Biochemist: This site on GlcG, a protein from Gammaproteobacteria, puts charged glutamates beside a nonpolar run of methionine, prolines and leucine. How does a nanobody satisfy both?

The target sequence is MSELTLEQANKLISKTLQTAREKEMPPIAVAVLDTGAHLKAFQREDGVSFMRVHIAQAKAWGALGMATDSSAIADRYAQDDLQRGFVNALNAMTGGQLIPLPGGVLVRNSDGLVIGAVGAAGGLSNEDEECVFAAIESLGLHR

The starting nanobody, numbered sequentially along its chain, is DVQLQASGGGSVQAGGSLRLSCVASQNLDDFNRMGWYRQVPGSQRERVALIYNDYINYAGSVEGRFTISRDNAKNSIYLQMNNLKPEDSAVYYCRAKTSNTYWGQGTQVTVSS

This is the structural model for those sequences.
Amino acid sequence: MSELTLEQANKLISKTLQTAREKEMPPIAVAVLDTGAHLKAFQREDGVSFMRVHIAQAKAWGALGMATDSSAIADRYAQDDLQRGFVNALNAMTGGQLIPLPGGVLVRNSDGLVIGAVGAAGGLSNEDEECVFAAIESLGLHR
Amino acid sequence: DVQLQASGGGSVQAGGSLRLSCVASQNLDDFNRMGWYRQVPGSQRERVALIYNDYINYAGSVEGRFTISRDNAKNSIYLQMNNLKPEDSAVYYCRAKTSNTYWGQGTQVTVSS
């Protein structure tokens, strides 16, 4: 449809957390945002630092705001001084709401329409992202 | 490829201590995971202690008694095992991970009551 349901959001979180445990990762936080970048659902594992609550949300927020996964924002940040300066300026302009690291992923329906985003933080950022990929795939949703 | 050499096992009375060592063939910074697992015949290997980047996790049954550590200069990780119990008897394996998982040879730990 055009938006994630709460049921889908909770399943995305549950599968993301399950994958993190199978990968023996540290505790993680997982956030699901709607297309307006409002928090739809959130869970954190025991022992996750409070900063990861903010990082998980910021990864998904930035993905929606830039219309691309946060791994692509990270690539842009690493590209050259102009792009790094741009991302830093953009982050300052938005009040510190961007984290240019993998782990924020746009969720699409079968028609390719963005219906929300998932962000995860706590392990290595590429592994945070892998957990989100697995969750999206497991629900038959699309990246 | 990666070689891991585990040593330091042996027999000890309950309440005693042992220190396991694992030497890696390359720099410890190359791994995102390092740790110790153990296996009793007829059971699956279970995690005992894990270093994931800077995060350390212990199995509940050994927390407070075992300490994992590393010495990057020696490419080694250690498991200090204090207050050993008969149920700690097992073959202990060191493990390291990048994109692939590597296991050392086991070292037998036997704790007598």

Structural biologist: Every structure here is modeled, and every verdict on binding is computed from those models rather than measured. The site spans target loop residues E24 to P27, G123 and L124, plus helical K23 and E127. Each step mutates the working design, the best nanobody so far.

Biochemist: What does Y to H at position 52 do? That CDR2 tyrosine rests against target M25, P26, G123, L124 and E127, hydrogen bonding to E127 and the L124 backbone.

Structural biologist: Predicted affinity falls sharply, and no reliable pose emerges. The shorter histidine probably cannot span the same partners.

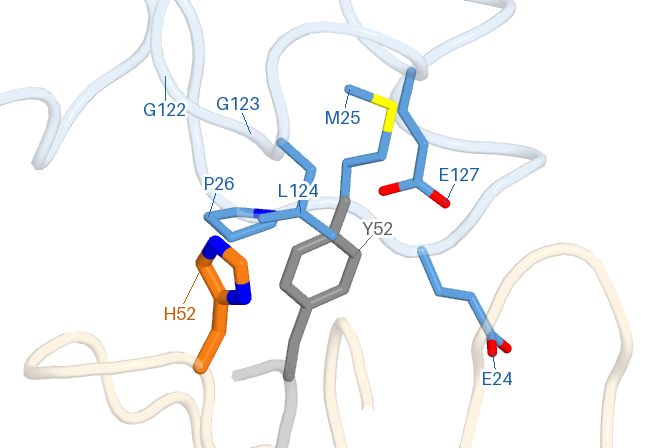
Y to H at position 52, with the old side chain gray, the new one orange, and target residues, including M25, L124 and E127, blue. In every panel, a dashed line is a polar contact in that particular model; only those that persist from model to model count as bonds in the text.

Biochemist: And Y to R at position 52, near target E127?

Structural biologist: That is computed to be strongly unfavorable, with uncertain docking. Arginine could pair with glutamate, but may fit the nonpolar surface poorly.

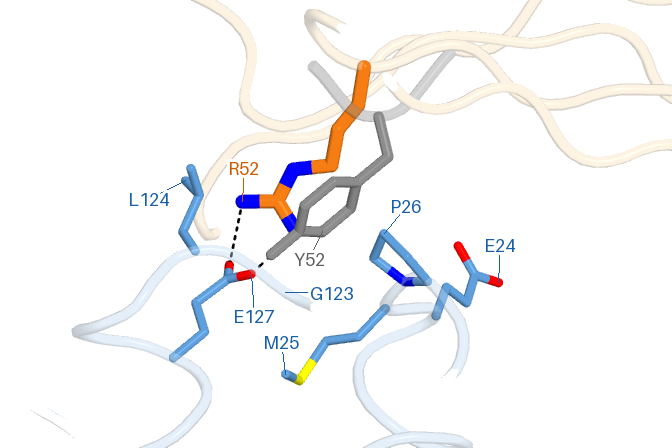
Y to R at position 52, beside target P26, L124 and E127.

Biochemist: What about Y to F at position 52, keeping the ring without its hydroxyl?

Structural biologist: Again predicted affinity falls steeply, and the placement is unreliable. This suggests the hydroxyl's hydrogen bonding matters as well as the ring.

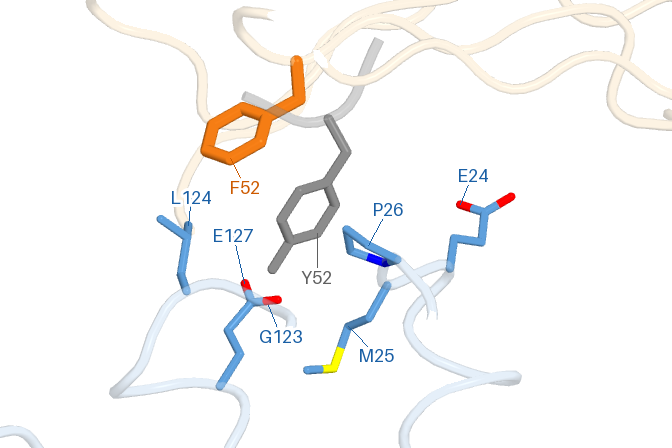
Y to F at position 52, overlaid on the earlier pose near target M25, L124 and E127.

Biochemist: Binder L50 only grazes target E24. How does L to K at position 50 fare?

Structural biologist: It is computed to be very unfavorable, leaving no trustworthy pose. Binder R47 and R95 already form salt bridges with E24, so another positive charge may crowd them.

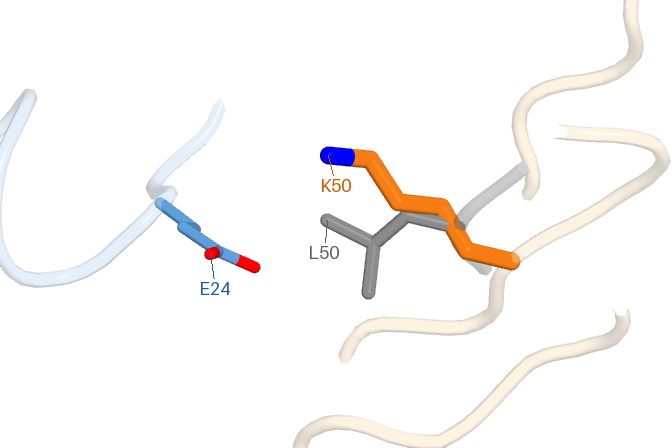
L to K at position 50, beside target E24.

Biochemist: Binder Y55 lies against target P26 and P27. What follows from Y to T at position 55?

Structural biologist: Predicted affinity falls clearly, though less drastically, and the binding geometry is unresolved. Aromatic faces stack well on proline, which threonine presumably cannot imitate.

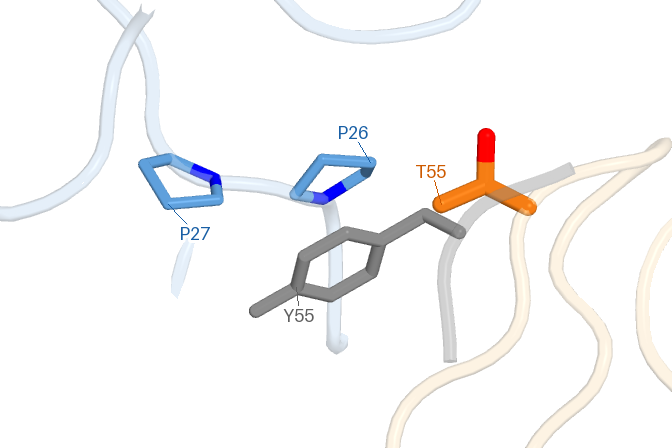
Y to T at position 55, near target P26 and P27.

Biochemist: In CDR1, N32 leans on target L124. What about N to S at position 32?

Structural biologist: Predicted affinity is essentially unchanged, so the working design keeps asparagine. Serine just brushes L124 and E127, suggesting that close packing here is dispensable.

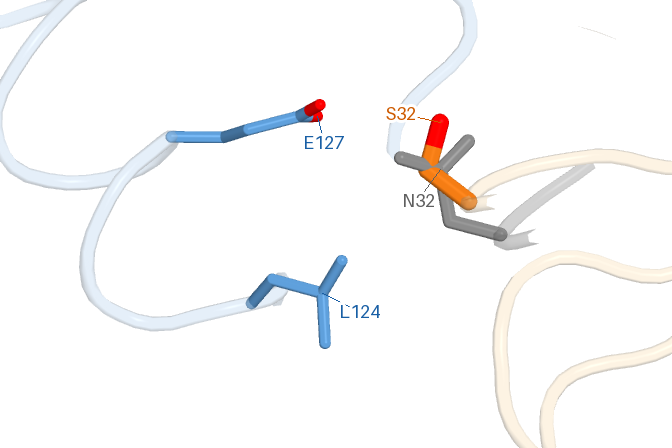
N to S at position 32, near target L124 and E127.

Biochemist: Back at the target's prolines, what does Y to L at position 55 give?

Structural biologist: A large fall in predicted affinity, without a dependable pose. Hydrophobicity alone seems insufficient, since leucine lacks a flat face.

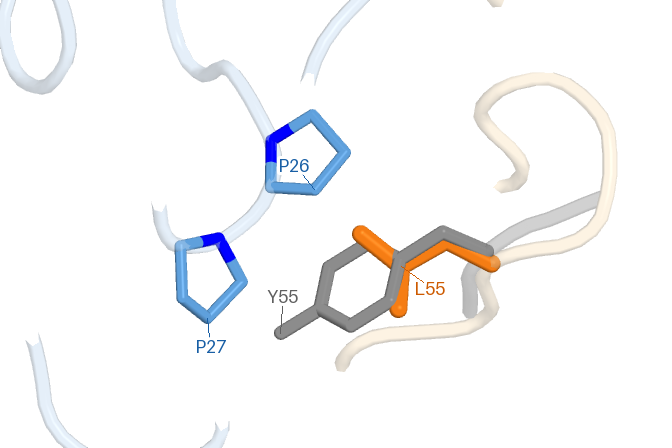
Y to L at position 55, overlaid on the earlier pose by target P26 and P27.

Biochemist: This step combines R to S at position 33, Y to F at position 55 and R to G at position 95. Binder R33 bonds to the target's K23 backbone and pairs with E127, Y55 covers the prolines, and R95 pairs with E24.

Structural biologist: The set is computed to be strongly unfavorable and docks ambiguously. Losing the salt bridges is a plausible cause, but the mutations cannot be judged separately.

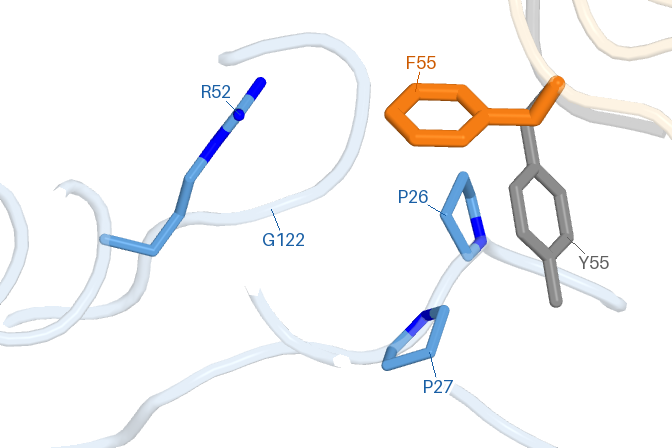
Y to F at position 55, overlaid on the earlier pose near target P26, P27, R52 and G122.

Biochemist: What of N to G at position 32, removing the side chain next to target L124?

Structural biologist: Predicted affinity falls a long way, and no pose is convincing. Because serine is tolerated, lost contact hardly explains this; glycine may loosen CDR1.

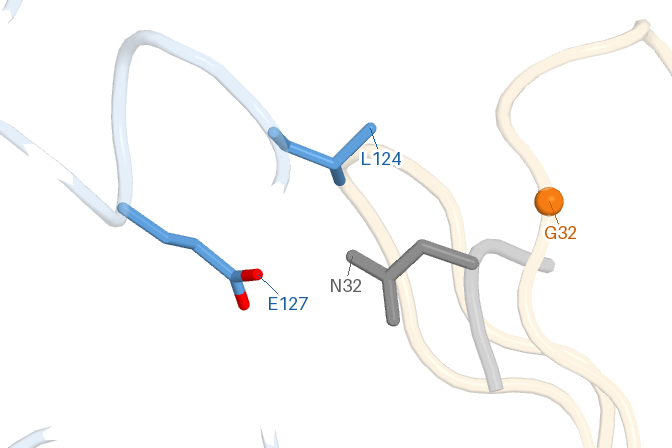
N to G at position 32, near target L124 and E127.

Biochemist: Take N to Y at position 32, R to D at position 33 and Y to D at position 52. The original residues all touch target L124 or E127.

Structural biologist: Together they are computed to be highly unfavorable, with no settled placement. The aspartates could repel E127, though individual blame is unclear.

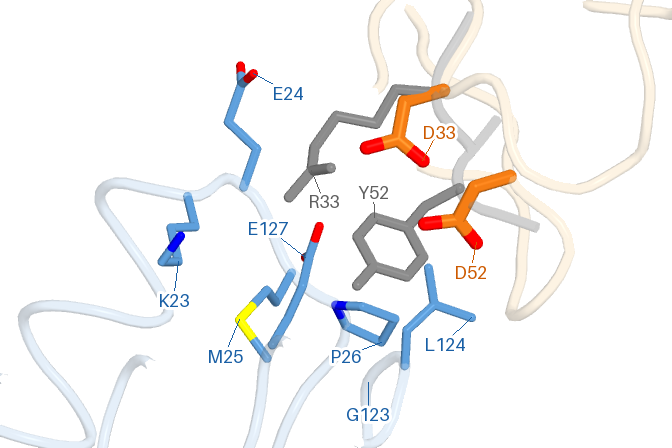
Y to D at position 52 and R to D at position 33, overlaid on the earlier pose near target K23, L124 and E127.

Biochemist: And R to G at position 33 alone, where arginine engages target K23 and E127?

Structural biologist: Predicted affinity falls heavily, and the pose becomes doubtful. Losing the salt bridge and hydrogen bond probably hurts, as might added flexibility.

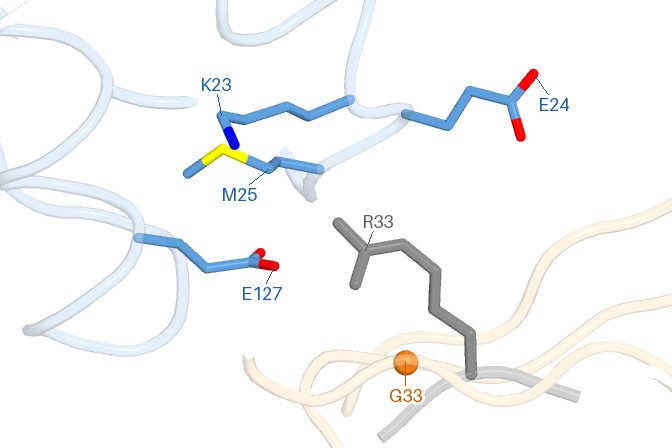
R to G at position 33, near target K23 and E127.

Biochemist: How about Y to L at position 52, in the spot between target M25 and L124?

Structural biologist: This is computed to be very unfavorable, and the complex is poorly defined. Leucine offers neither ring nor hydroxyl, and both seem needed.

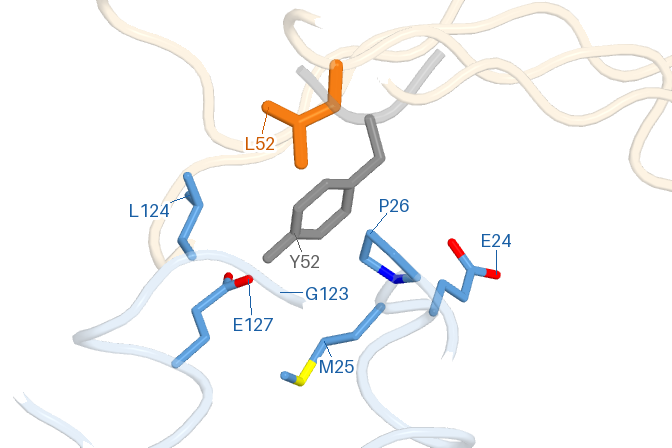
Y to L at position 52, near target M25, L124 and E127.

Biochemist: Binder M34 in CDR1 has no consistent contact with the target. What does M to L at position 34 do?

Structural biologist: Predicted affinity rises clearly, and L34 enters the working design. It makes no consistent contact either, so the interface doesn't explain the gain. Internal packing that steadies CDR1 is one possibility.

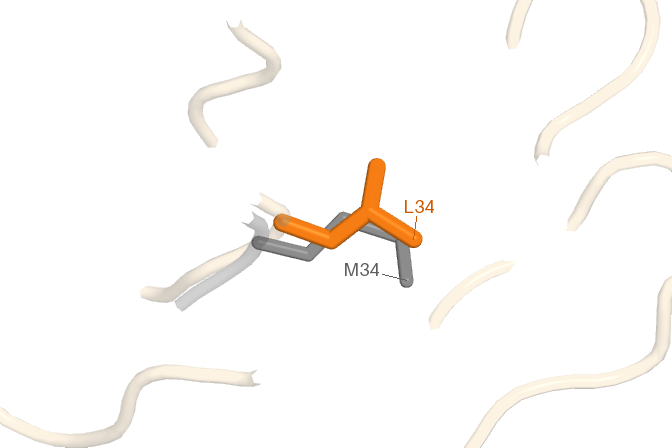
M to L at position 34, with no target residue close enough to draw.

Biochemist: In this design, binder N53 sits against target L124. What about N to V at position 53?

Structural biologist: The mutation is computed to be favorable, and V53 is carried forward alongside L34. Valine still meets L124, and likely suits its hydrocarbon surface better than a polar amide does.

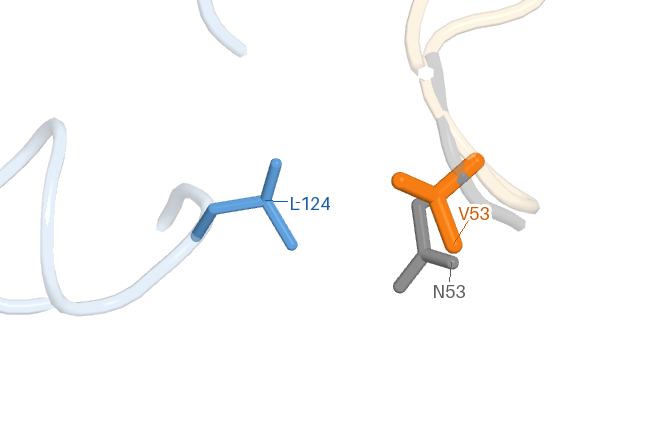
N to V at position 53, beside target L124.

Biochemist: Now consider Y to S at position 52, V to I at position 53 and Y to R at position 55. These positions cover the target's M25, prolines, G123, L124 and E127.

Structural biologist: Predicted affinity falls sharply, with no credible pose. Removing both aromatic rings is the likely reason, and isoleucine's own effect stays unknown.

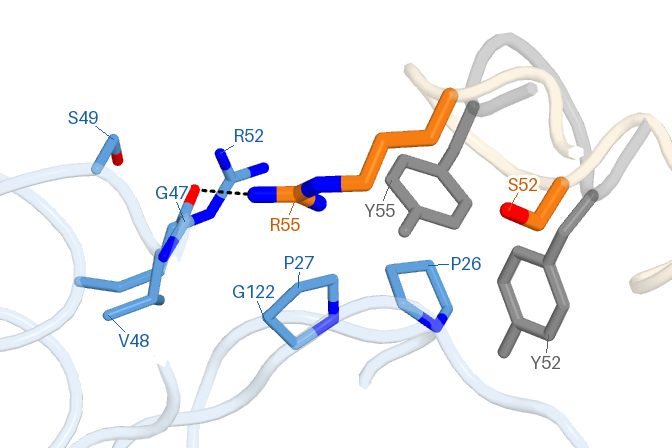
Y to S at position 52 and Y to R at position 55, near target P26, P27, S49 and R52.

Biochemist: What about R to M at position 33, Y to F at position 55 and R to T at position 95? The arginines pair with target E127 and E24, and the tyrosine covers the prolines.

Structural biologist: The combination is computed to be strongly unfavorable, and its docking is uncertain. Neutral replacements cannot form those salt bridges, which may explain it. Phenylalanine's contribution is again obscured.

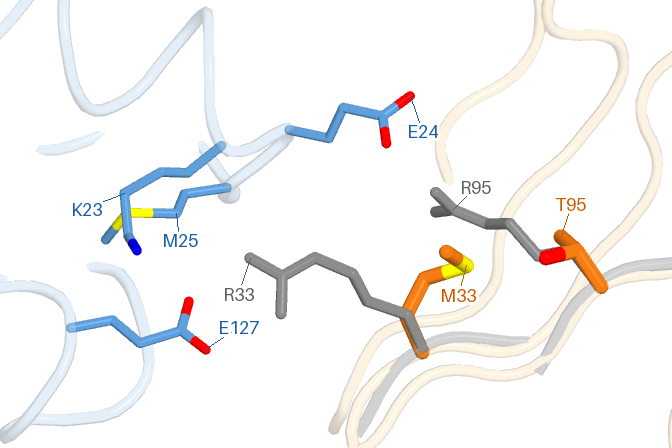
R to M at position 33 and R to T at position 95, overlaid on the earlier pose near target K23, E24 and E127.

Biochemist: And Y to W at position 55, T to D at position 98 and S to K at position 99? Y55 rests on target P26 and P27, while the CDR3 pair makes no lasting contact.

Structural biologist: Predicted affinity rises clearly, and all three join the working design. W55 keeps the prolines and also reaches target M25, while D98 and K99 still lack lasting contacts. The broader ring is a plausible explanation, but this step doesn't isolate it.

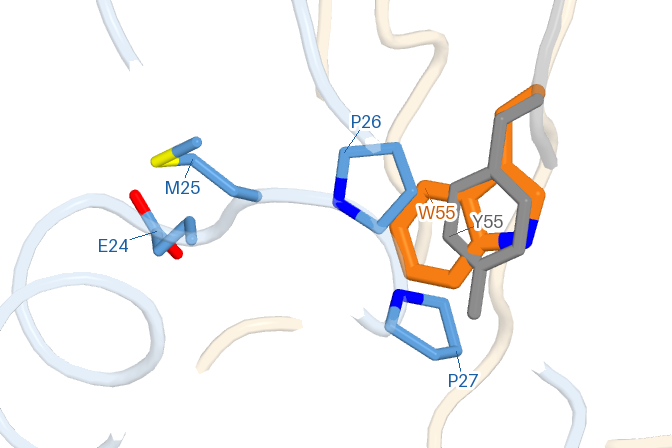
Y to W at position 55, beside target M25, P26 and P27.

Biochemist: Which design is best overall?

Structural biologist: The one carrying L34, V53, W55, D98 and K99. Its predicted affinity is far above the starting nanobody's, and its interface is modeled with confidence.

Its sequence is DVQLQASGGGSVQAGGSLRLSCVASQNLDDFNRLGWYRQVPGSQRERVALIYVDWINYAGSVEGRFTISRDNAKNSIYLQMNNLKPEDSAVYYCRAKDKNTYWGQGTQVTVSS

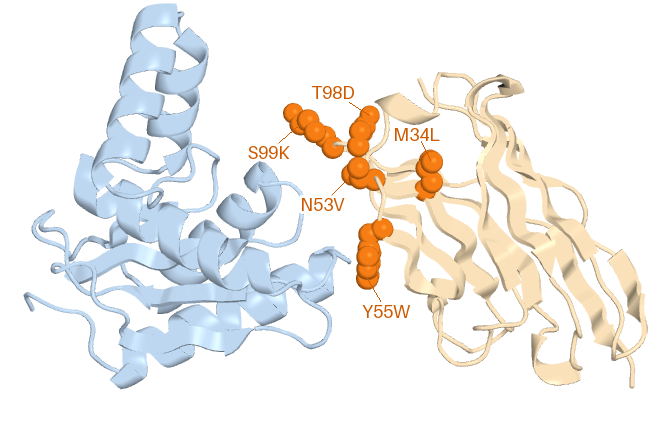
The whole final complex, with the target pale blue, the binder pale orange and side chains that differ from the start as orange spheres.

Biochemist: So what does this target want from a binder?

Structural biologist: The predictions favor aromatic rings over its nonpolar loops, with arginines meeting its glutamates. Binder position 52 needs tyrosine, apparently for both ring and hydroxyl. Position 55 prefers a broad aromatic face on the target's prolines, and position 53 suits valine against L124. Binder R33 pairs with target E127, while R47 and R95 pair with E24, which also accepts a hydrogen bond from Y37 and touches L50. Away from the interface, leucine is favored at 34.

The predictions argue against replacing Y52, removing the salt-bridging arginines, putting lysine at 50, using threonine or leucine at 55, or placing glycine at 32 or 33.